# Minibinder variants against an Acinetobacter DUF2147 domain-containing protein

Target sequence: MLSCMFIFGSMLTASPVFAKDITGIWQHIDDKSGNPQATIEIKKEANNTYSGTVINLIKRPGYTPPPNCVNCPAPYTNQPILGMTVLKGLKNIDGTSSYHGGRVIDPLNGQIYDAKMKLNPSGKRLSLRAYMGASILGRNQTWVRIQ

Starting binder sequence: GEVTFEAKGKKYILSPSMSVEEAIRFVKKLVDKKEVRVILREKGEDIDRTFKLTEIEIEAGKDEWQIAFDLDDSKGEDWAVILKSDGNLLFLLL

Predicted starting complex, target first:
């Protein structure tokens, strides 16, 4: 007869994966080197959309990020990149980890893209799809949560 | 950079040279695997480790693809292997 404390362990206290939303502090990962390029804070706005603001620009060997959005259209023209809201308008698709309807600017080349994001099950990795029109692979980026 | 996955004694090799159709077929071979041995070389380092495979995400365009594999290790750490059709390979601690 097993009086067995087996029941403690058999509860399998595996924590449920918490479906965090995309708010937090993220690093944009360079897809060639795996090194972070910028730190972005994502916040949920009062209108239930999500925005992302550059809070750090990361220097790398051979590259110093420019301080201003010199190639950018209005309203970004010549604005400092640090502190710039580069991502706007994402809305969560109810019942999913997907966020659609956003727009993102690349402050280095001034291009504005449509944006979609998907949060992985652990909440630690974002896939960003920056696209224009019918191009579904325009710019795929990986962001990794640091907070 | 190629990535080899081994599950239940069978090896599955993912190559950046695969077409979009081949990459989709590759993903289909692994979606039901719960544990994989992952063999790759990244940043001059050889990786040969076993993980729980928790998610596969594929994005495919006309001539391009990216596949991300979310992986849990025995220490409870979350990792990702990300391979793009242009040859870029990342092995990231999340």
């Amino acid at each position: 007869m097993l009086s067995c404390m087996f029941i403690f362990g058999s509860m399998l206290t595996a924590s449920p994966v918490f479906a965090k939303d995309i708010t937090g502090i993220w690093q944009h990962i360079d897809d060639k080197s795996g090194n972070p390029q910028a730190t972005i804070e994502i916040k949920k706005e009062a209108n239930n959309t999500y925005s992302g603001t550059v809070i750090n620009l990361i220097k790398r060997p051979g590259y110093t990020p420019p301080p201003n959005c010199v190639n950018c259209p209005a309203p970004y023209t010549n604005q400092p990149i640090l502190g710039m809201t580069v991502l706007k308008g994402l809305k969560n698709i109810d019942g999913t980890s997907s966020y659609h309807g956003g727009r993102v600017i690349d402050p280095l080349n001034g291009q504005i893209y449509d944006a979609k994001m998907k949060l992985n099950p652990s909440g630690k990795r974002l896939s960003l799809r920056a696209y224009m029109g019918a191009s579904i692979l325009g710019r795929n980026q990986t962001w990794v949560r640091i907070q | 950079g190629e990535v080899t996955f081994e599950a239940k004694g069978k090896k599955y090799i993912l190559s950046p040279s695969m077409s979009v159709e081949e990459a989709i077929r590759f993903v289909k071979k692994l979606v039901d695997k719960k544990e994989v041995r992952v063999i790759l070389r990244e940043k001059g380092e050889d990786i040969d480790r076993t993980f729980k495979l928790t998610e596969i995400e594929i994005e495919a365009g006309k001539d391009e693809w990216q596949i991300a594999f979310d992986l849990d290790d025995s220490k409870g750490e979350d990792w990702a292997v990300i391979l793009k059709s242009d040859g870029n390979l990342l092995f990231l601690l999340l």

All structures and binding effects described here are computed predictions, not measurements.

## 1. Position 94

The first variant has glutamine in place of Leu94, the binder's last residue, which rests against the target's Lys124, Arg125 and Val144. This is predicted to weaken binding greatly, so the starting design remains the parent. The variant has no reliable modelled placement, possibly because a polar amide poorly matches valine and the nonpolar stems of lysine and arginine.

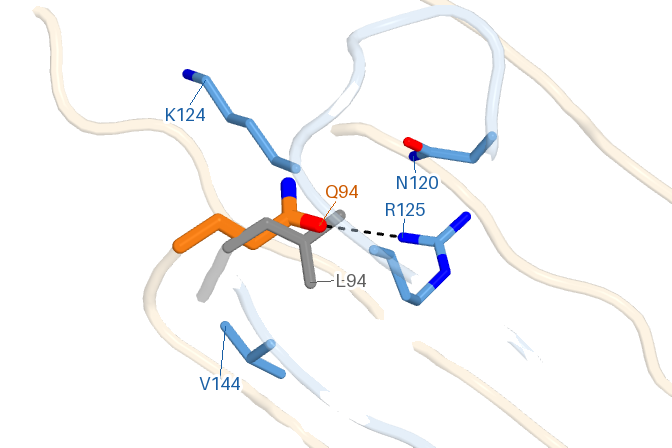
Glutamine (orange) in place of Leu94 (gray), with target Asn120, Lys124, Arg125 and Val144 (blue). Only one of the repeated predictions is pictured each time, with dashes for its possible hydrogen bonds; a bond that most other predictions lack is treated as absent in the text.

## 2. Position 88

Tryptophan goes in place of Asn88, which lies against target Asp31 and Lys32. Predicted binding is essentially unchanged, and the parent stays. The ring touches only Lys32, so its bulk seems to add little, although binder Glu64 gains a salt bridge to target Arg129.

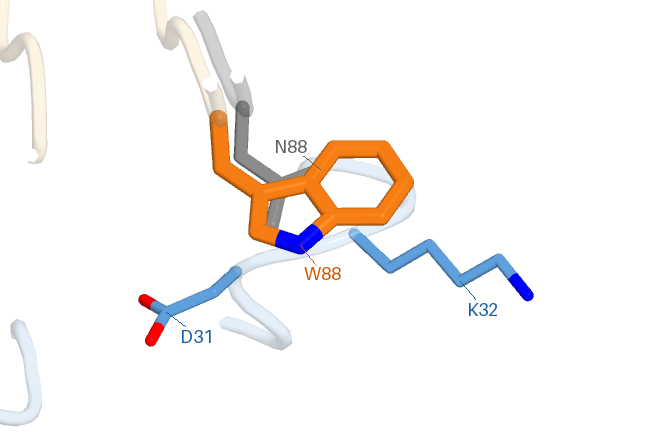
Tryptophan in place of Asn88, with target Asp31 and Lys32.

## 3. Position 94

Aspartate in place of Leu94 again alters the contact with target Lys124, Arg125 and Val144. The variant is a far poorer predicted binder and is dropped. Its bound arrangement is uncertain, but both substitutions here suggest that nonpolar packing matters more than pairing with nearby positive charges.

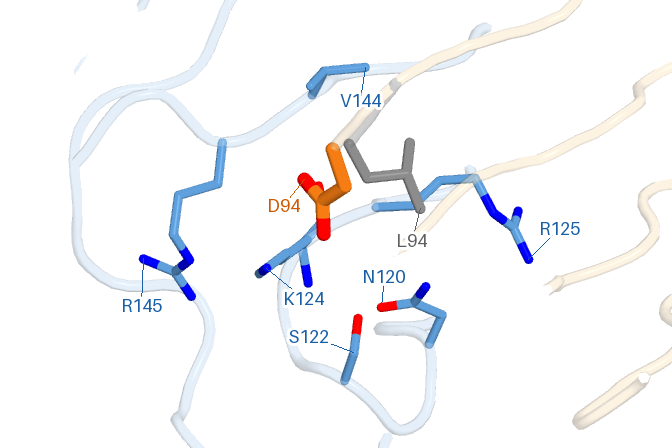
Aspartate in place of Leu94, overlaid on the parent's pose, with target Lys124, Arg125 and Val144.

## 4. Position 60

This variant carries glutamate in place of Ala60, a strand residue with no consistent target contact. The substitution is predicted to strengthen binding and is carried forward. Glu60 makes no lasting contact either, so the contacts leave the gain unexplained.

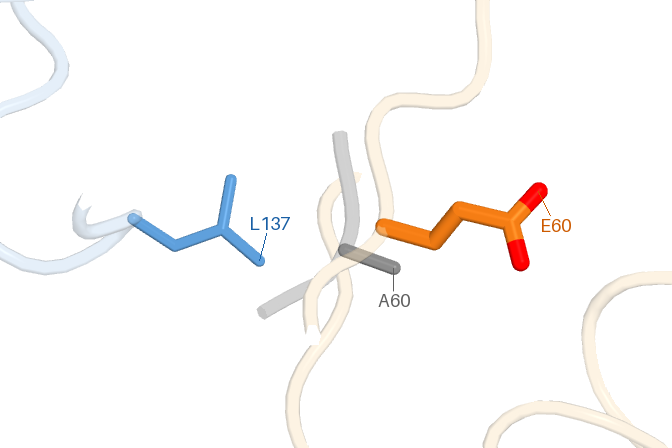
Glutamate in place of Ala60, with target Leu137.

## 5. Position 42

Tyrosine stands in place of Glu42, which sits on the third strand without steadily engaging the target. The variant is a better predicted binder and becomes the parent. Tyr42 only grazes target Ser33 and Gly34, but binder Lys43 gains a hydrogen bond to target Asn35, while binder Asn88 and Leu90 settle against target Asp31 and Ile29, respectively. The benefit may be indirect, through better seating along this target loop.

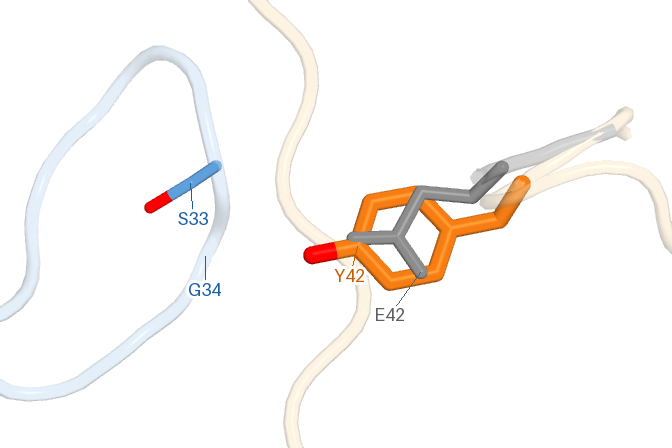
Tyrosine in place of Glu42, with target Ser33 and Gly34.

## 6. Positions 42, 43, 80 and 90

Here lysine is in place of Tyr42, serine of Lys43, glutamate of Ala80 and aspartate of Leu90. On the target, the tyrosine skims Ser33 and Gly34, the original lysine hydrogen-bonds to Asn35 and the Ser33 backbone, the alanine brushes Arg125, and the leucine covers Ile29 and Asp31. Predicted binding weakens sharply, and the parent is kept. No dependable complex emerges. Binder Asp90 might repel target Asp31, but no substitution is tested alone.

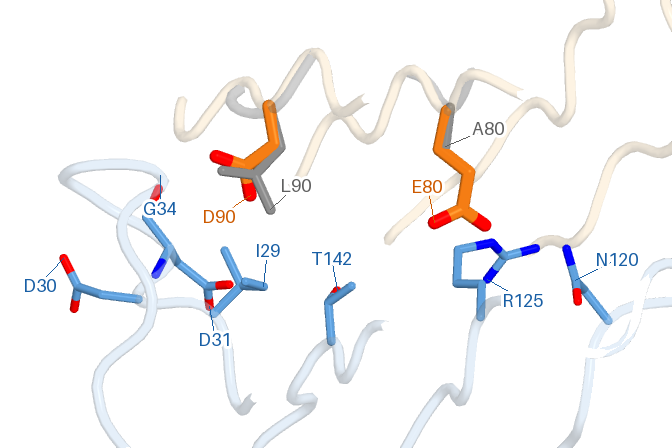
Aspartate in place of Leu90 and glutamate in place of Ala80, overlaid on the parent's pose, with target Ile29, Asp31 and Arg125.

## 7. Position 89

Asparagine goes in place of Leu89, a residue of the last strand that just reaches target Asp31. This much poorer predicted binder is set aside. It cannot be placed with confidence, and so faint a contact hardly explains the loss. The leucine may instead support the binder's own fold.

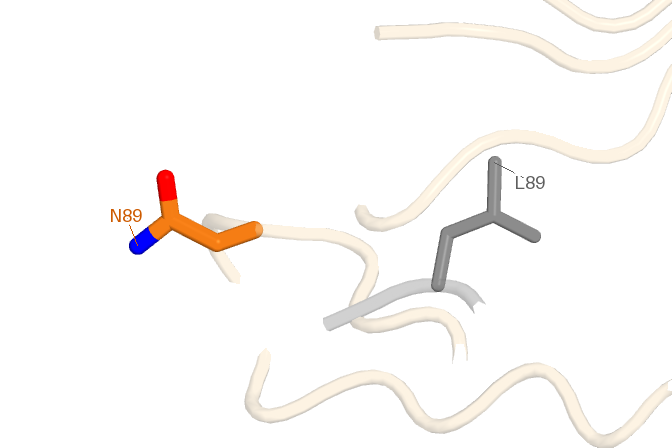
Asparagine in place of Leu89, overlaid on the parent's pose.

## 8. Positions 55, 57, 72 and 88

The variant combines phenylalanine in place of Glu55, glutamine of Glu57, lysine of Asp72 and serine of Asn88. In the parent, Glu55 meets target Pro121, and Glu57 leans on target Lys118 and forms a salt bridge with Arg125. Asp72 has no regular partner, while Asn88 touches target Asp31 and Lys32. Together the substitutions are predicted to strengthen binding, and all four pass to the new parent.

Phe55 still meets the proline, Gln57 keeps the lysine contact and hydrogen-bonds to the arginine, and Ser88 only brushes Asp31. Binder Lys62 gains a backbone hydrogen bond with target Ile136 and packing against Leu137, and binder Glu59 replaces Gln66 against target Asn140. An aromatic ring plausibly suits proline, but the credit cannot be divided.

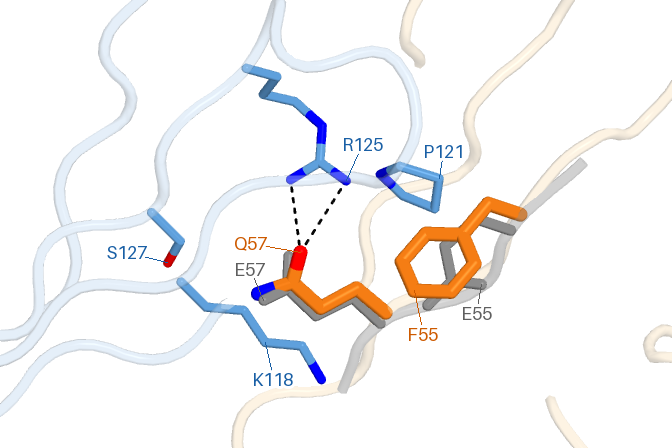
Glutamine in place of Glu57 and phenylalanine in place of Glu55, with target Lys118, Pro121, Arg125 and Ser127.

## 9. Position 70

Glycine is put in place of Asp70, which nestles against target Asn120, hydrogen-bonds to it and forms a salt bridge with Arg125. The predicted loss of binding is large, so the parent stands. No trustworthy placement results, probably because glycine removes these side-chain interactions and may also loosen the strand.

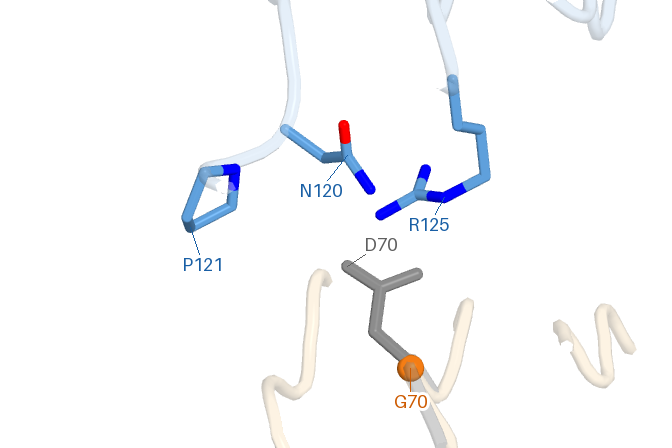
Glycine in place of Asp70, overlaid on the parent's pose, with target Asn120, Pro121 and Arg125.

## 10. Positions 43, 57, 59 and 64

This variant has arginine in place of both Lys43 and Gln57, aspartate in place of Glu59 and phenylalanine in place of Glu64. In that order, the old residues contact target Ser33 and Asn35; Lys118 and Arg125; Asn140; and, by a salt bridge, Arg139. It is a far poorer predicted binder and is not kept. The complex is unresolved. Binder Arg57 could be repelled by the target's Lys118 and Arg125, though any of the four may contribute.

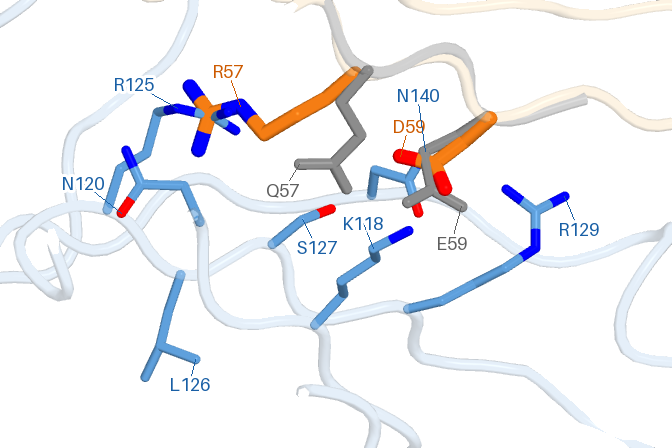
Arginine in place of Gln57 and aspartate in place of Glu59, overlaid on the parent's pose, with target Lys118, Arg125 and Asn140.

## 11. Position 80

Serine sits in place of Ala80, a strand residue in light contact with target Arg125. Predicted binding holds level, and the parent is retained. Ser80 touches the arginine just as lightly, suggesting that either small side chain fits. The salt bridge from binder Glu64 to target Arg139 disappears without evident cost.

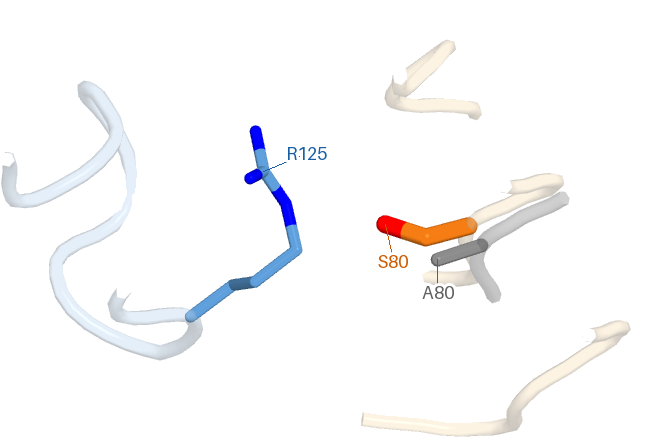
Serine in place of Ala80, with target Arg125.

## 12. Position 62

Arginine goes in place of Lys62, a loop residue that shares a backbone hydrogen bond with target Ile136 and lies along Leu137. The variant is a comparable predicted binder and is not adopted. Arg62 keeps the hydrogen bond, presumably because it needs no particular side chain, while the Leu137 contact and binder Glu64's salt bridge are lost.

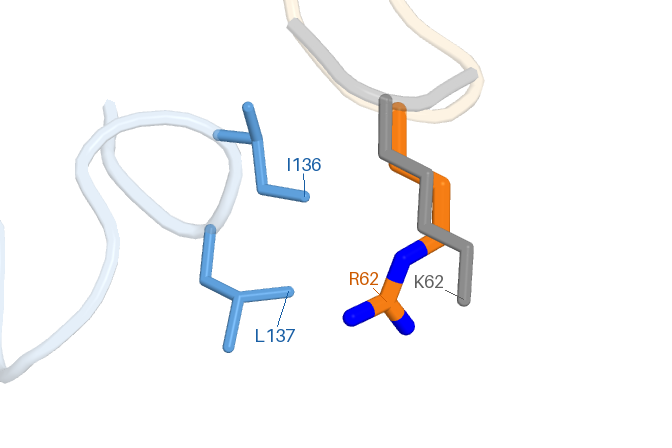
Arginine in place of Lys62, with target Ile136 and Leu137.

## 13. Positions 43, 62, 68 and 90

The substitutions are threonine in place of Lys43, histidine of Lys62, glycine of Ala68 and phenylalanine of Leu90. The old residues' target partners are, respectively, Ser33 and Asn35; Ile136 and Leu137; Arg125, faintly; and Ile29 and Asp31. The combination is predicted to weaken binding greatly and is discarded.

Thr43 loses both hydrogen bonds, His62 merely rests on target Ile136, and Gly68 still grazes target Arg125. Phe90 touches target Asp31 and Gly34 but leaves Ile29. Binder Glu64 also loses its salt bridge, and binder Lys84 its packing against Asp31. Poorer contact from target Ile29 to Asn35 is a plausible cause, though no single substitution can be blamed.

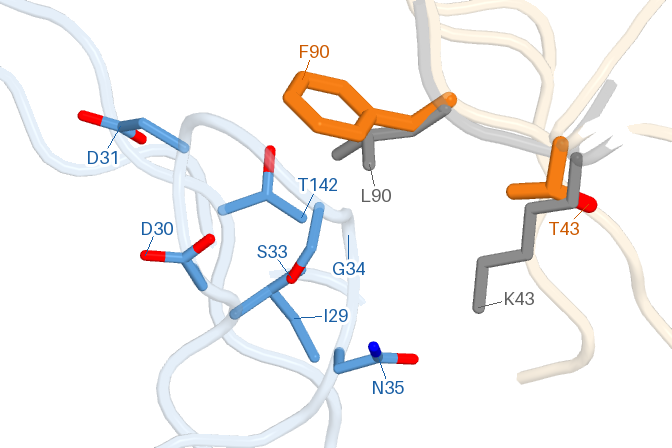
Phenylalanine in place of Leu90 and threonine in place of Lys43, with target Ile29, Asp31, Ser33, Gly34 and Asn35.

## 14. Positions 57, 61, 73 and 88

Aspartate is in place of Gln57, serine of Gly61, and asparagine of both Asp73 and Ser88. Gln57 engages target Lys118 and Arg125, Gly61 skims target Arg129 and Ile136, Asp73 has no stable contact, and Ser88 brushes target Asp31. Predicted binding is about the same, leaving the parent unchanged.

Asp57 forms a salt bridge with Lys118, Asn88 rests on Asp31, and Ser61 and Asn73 lack steady partners. Binder Glu59 trades packing for hydrogen bonds to target Ser127 and Asn140, while binder Lys62 loses both its contacts. The gains and losses may cancel.

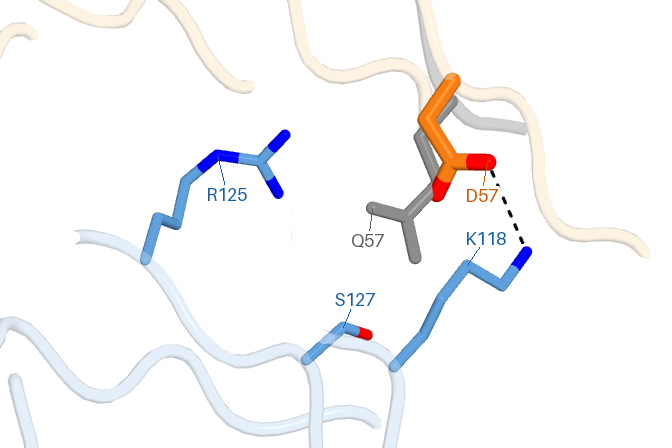
Aspartate in place of Gln57, with target Lys118, Arg125 and Ser127.

## 15. Positions 59, 78, 82 and 89

This variant brings glutamine in place of Glu59, serine of Asp78, valine of Ile82 and arginine of Leu89. On the target, the old residues respectively touch Asn140, form a salt bridge with Lys124, cover Thr142 and graze Asp31. It is a poorer predicted binder, so the parent stays.

Gln59 keeps its contact and adds a hydrogen bond to target Ser127, but Ser78, Val82 and Arg89 scarcely reach their partners. Binder Lys43, Gln66 and Ala68 gain packing, while Lys62 loses packing and Glu64 its salt bridge. The shorter side chains at 78 and 82 may explain the decline, but neither is isolated.

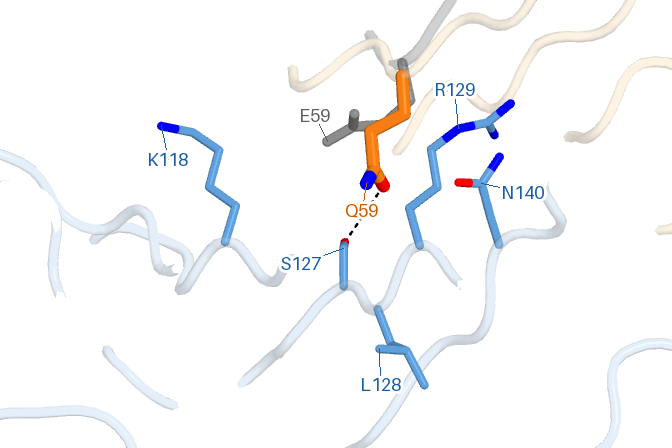
Glutamine in place of Glu59, with target Ser127, Arg129 and Asn140.

## 16. Position 84

Asparagine stands in place of Lys84, which lies against target Asp31, pairs with its charge and hydrogen-bonds to the target's Asn140 backbone. There is no clear change in predicted binding, and the parent is kept. Asn84 hydrogen-bonds to Asp31 and binder Gln66 regains contact with Asn140, which may compensate.

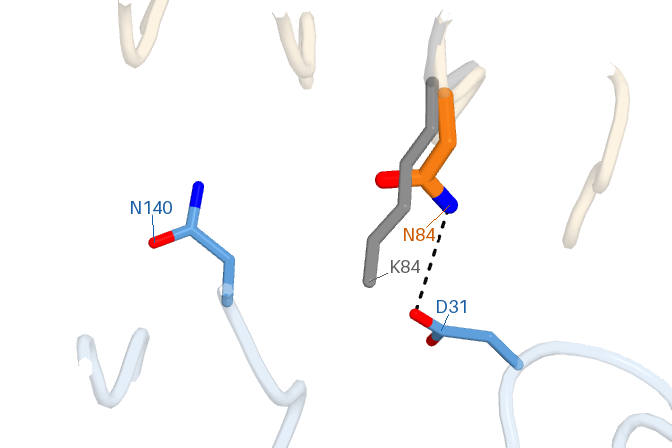
Asparagine in place of Lys84, with target Asp31 and Asn140.

## What the predictions favor

Variant 8 is the best overall and a far better predicted binder than the start. It carries Tyr42, Phe55, Gln57, Glu60, Lys72 and Ser88.

Final binder sequence: GEVTFEAKGKKYILSPSMSVEEAIRFVKKLVDKKEVRVILRYKGEDIDRTFKLTFIQIEEGKDEWQIAFDLKDSKGEDWAVILKSDGSLLFLLL

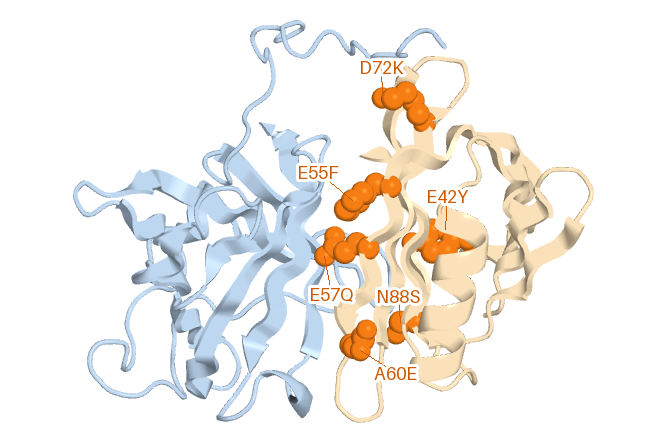
The final complex, with the target pale blue, the binder pale orange and side chains that differ from the start as orange spheres.

The clearest predicted preferences surround target Arg125: a nonpolar leucine at binder position 94, also reaching target Lys124 and Val144, and an aspartate at 70 that pairs with the arginine and hydrogen-bonds to target Asn120. Binder Leu89 is also favored, perhaps for folding, as are Tyr42 and Glu60, despite little direct contact.

Combined substitutions give less certain support to binder Lys43 as a hydrogen-bond donor to target Ser33 and Asn35, aliphatic Leu90 and Ile82 against target Ile29 and Thr142, acidic Asp78 beside target Lys124, and aromatic Phe55 on target Pro121. Position 57 appears to accept glutamine or an acid, and positions 62, 84 and 88 tolerate some change, as does 80 when it stays small.

The predictions disfavor polar residues at 94 and 89, and glycine at 70. More tentatively, they argue against an acid at 90, a positive charge at 57, and shorter side chains at 43, 78 and 82.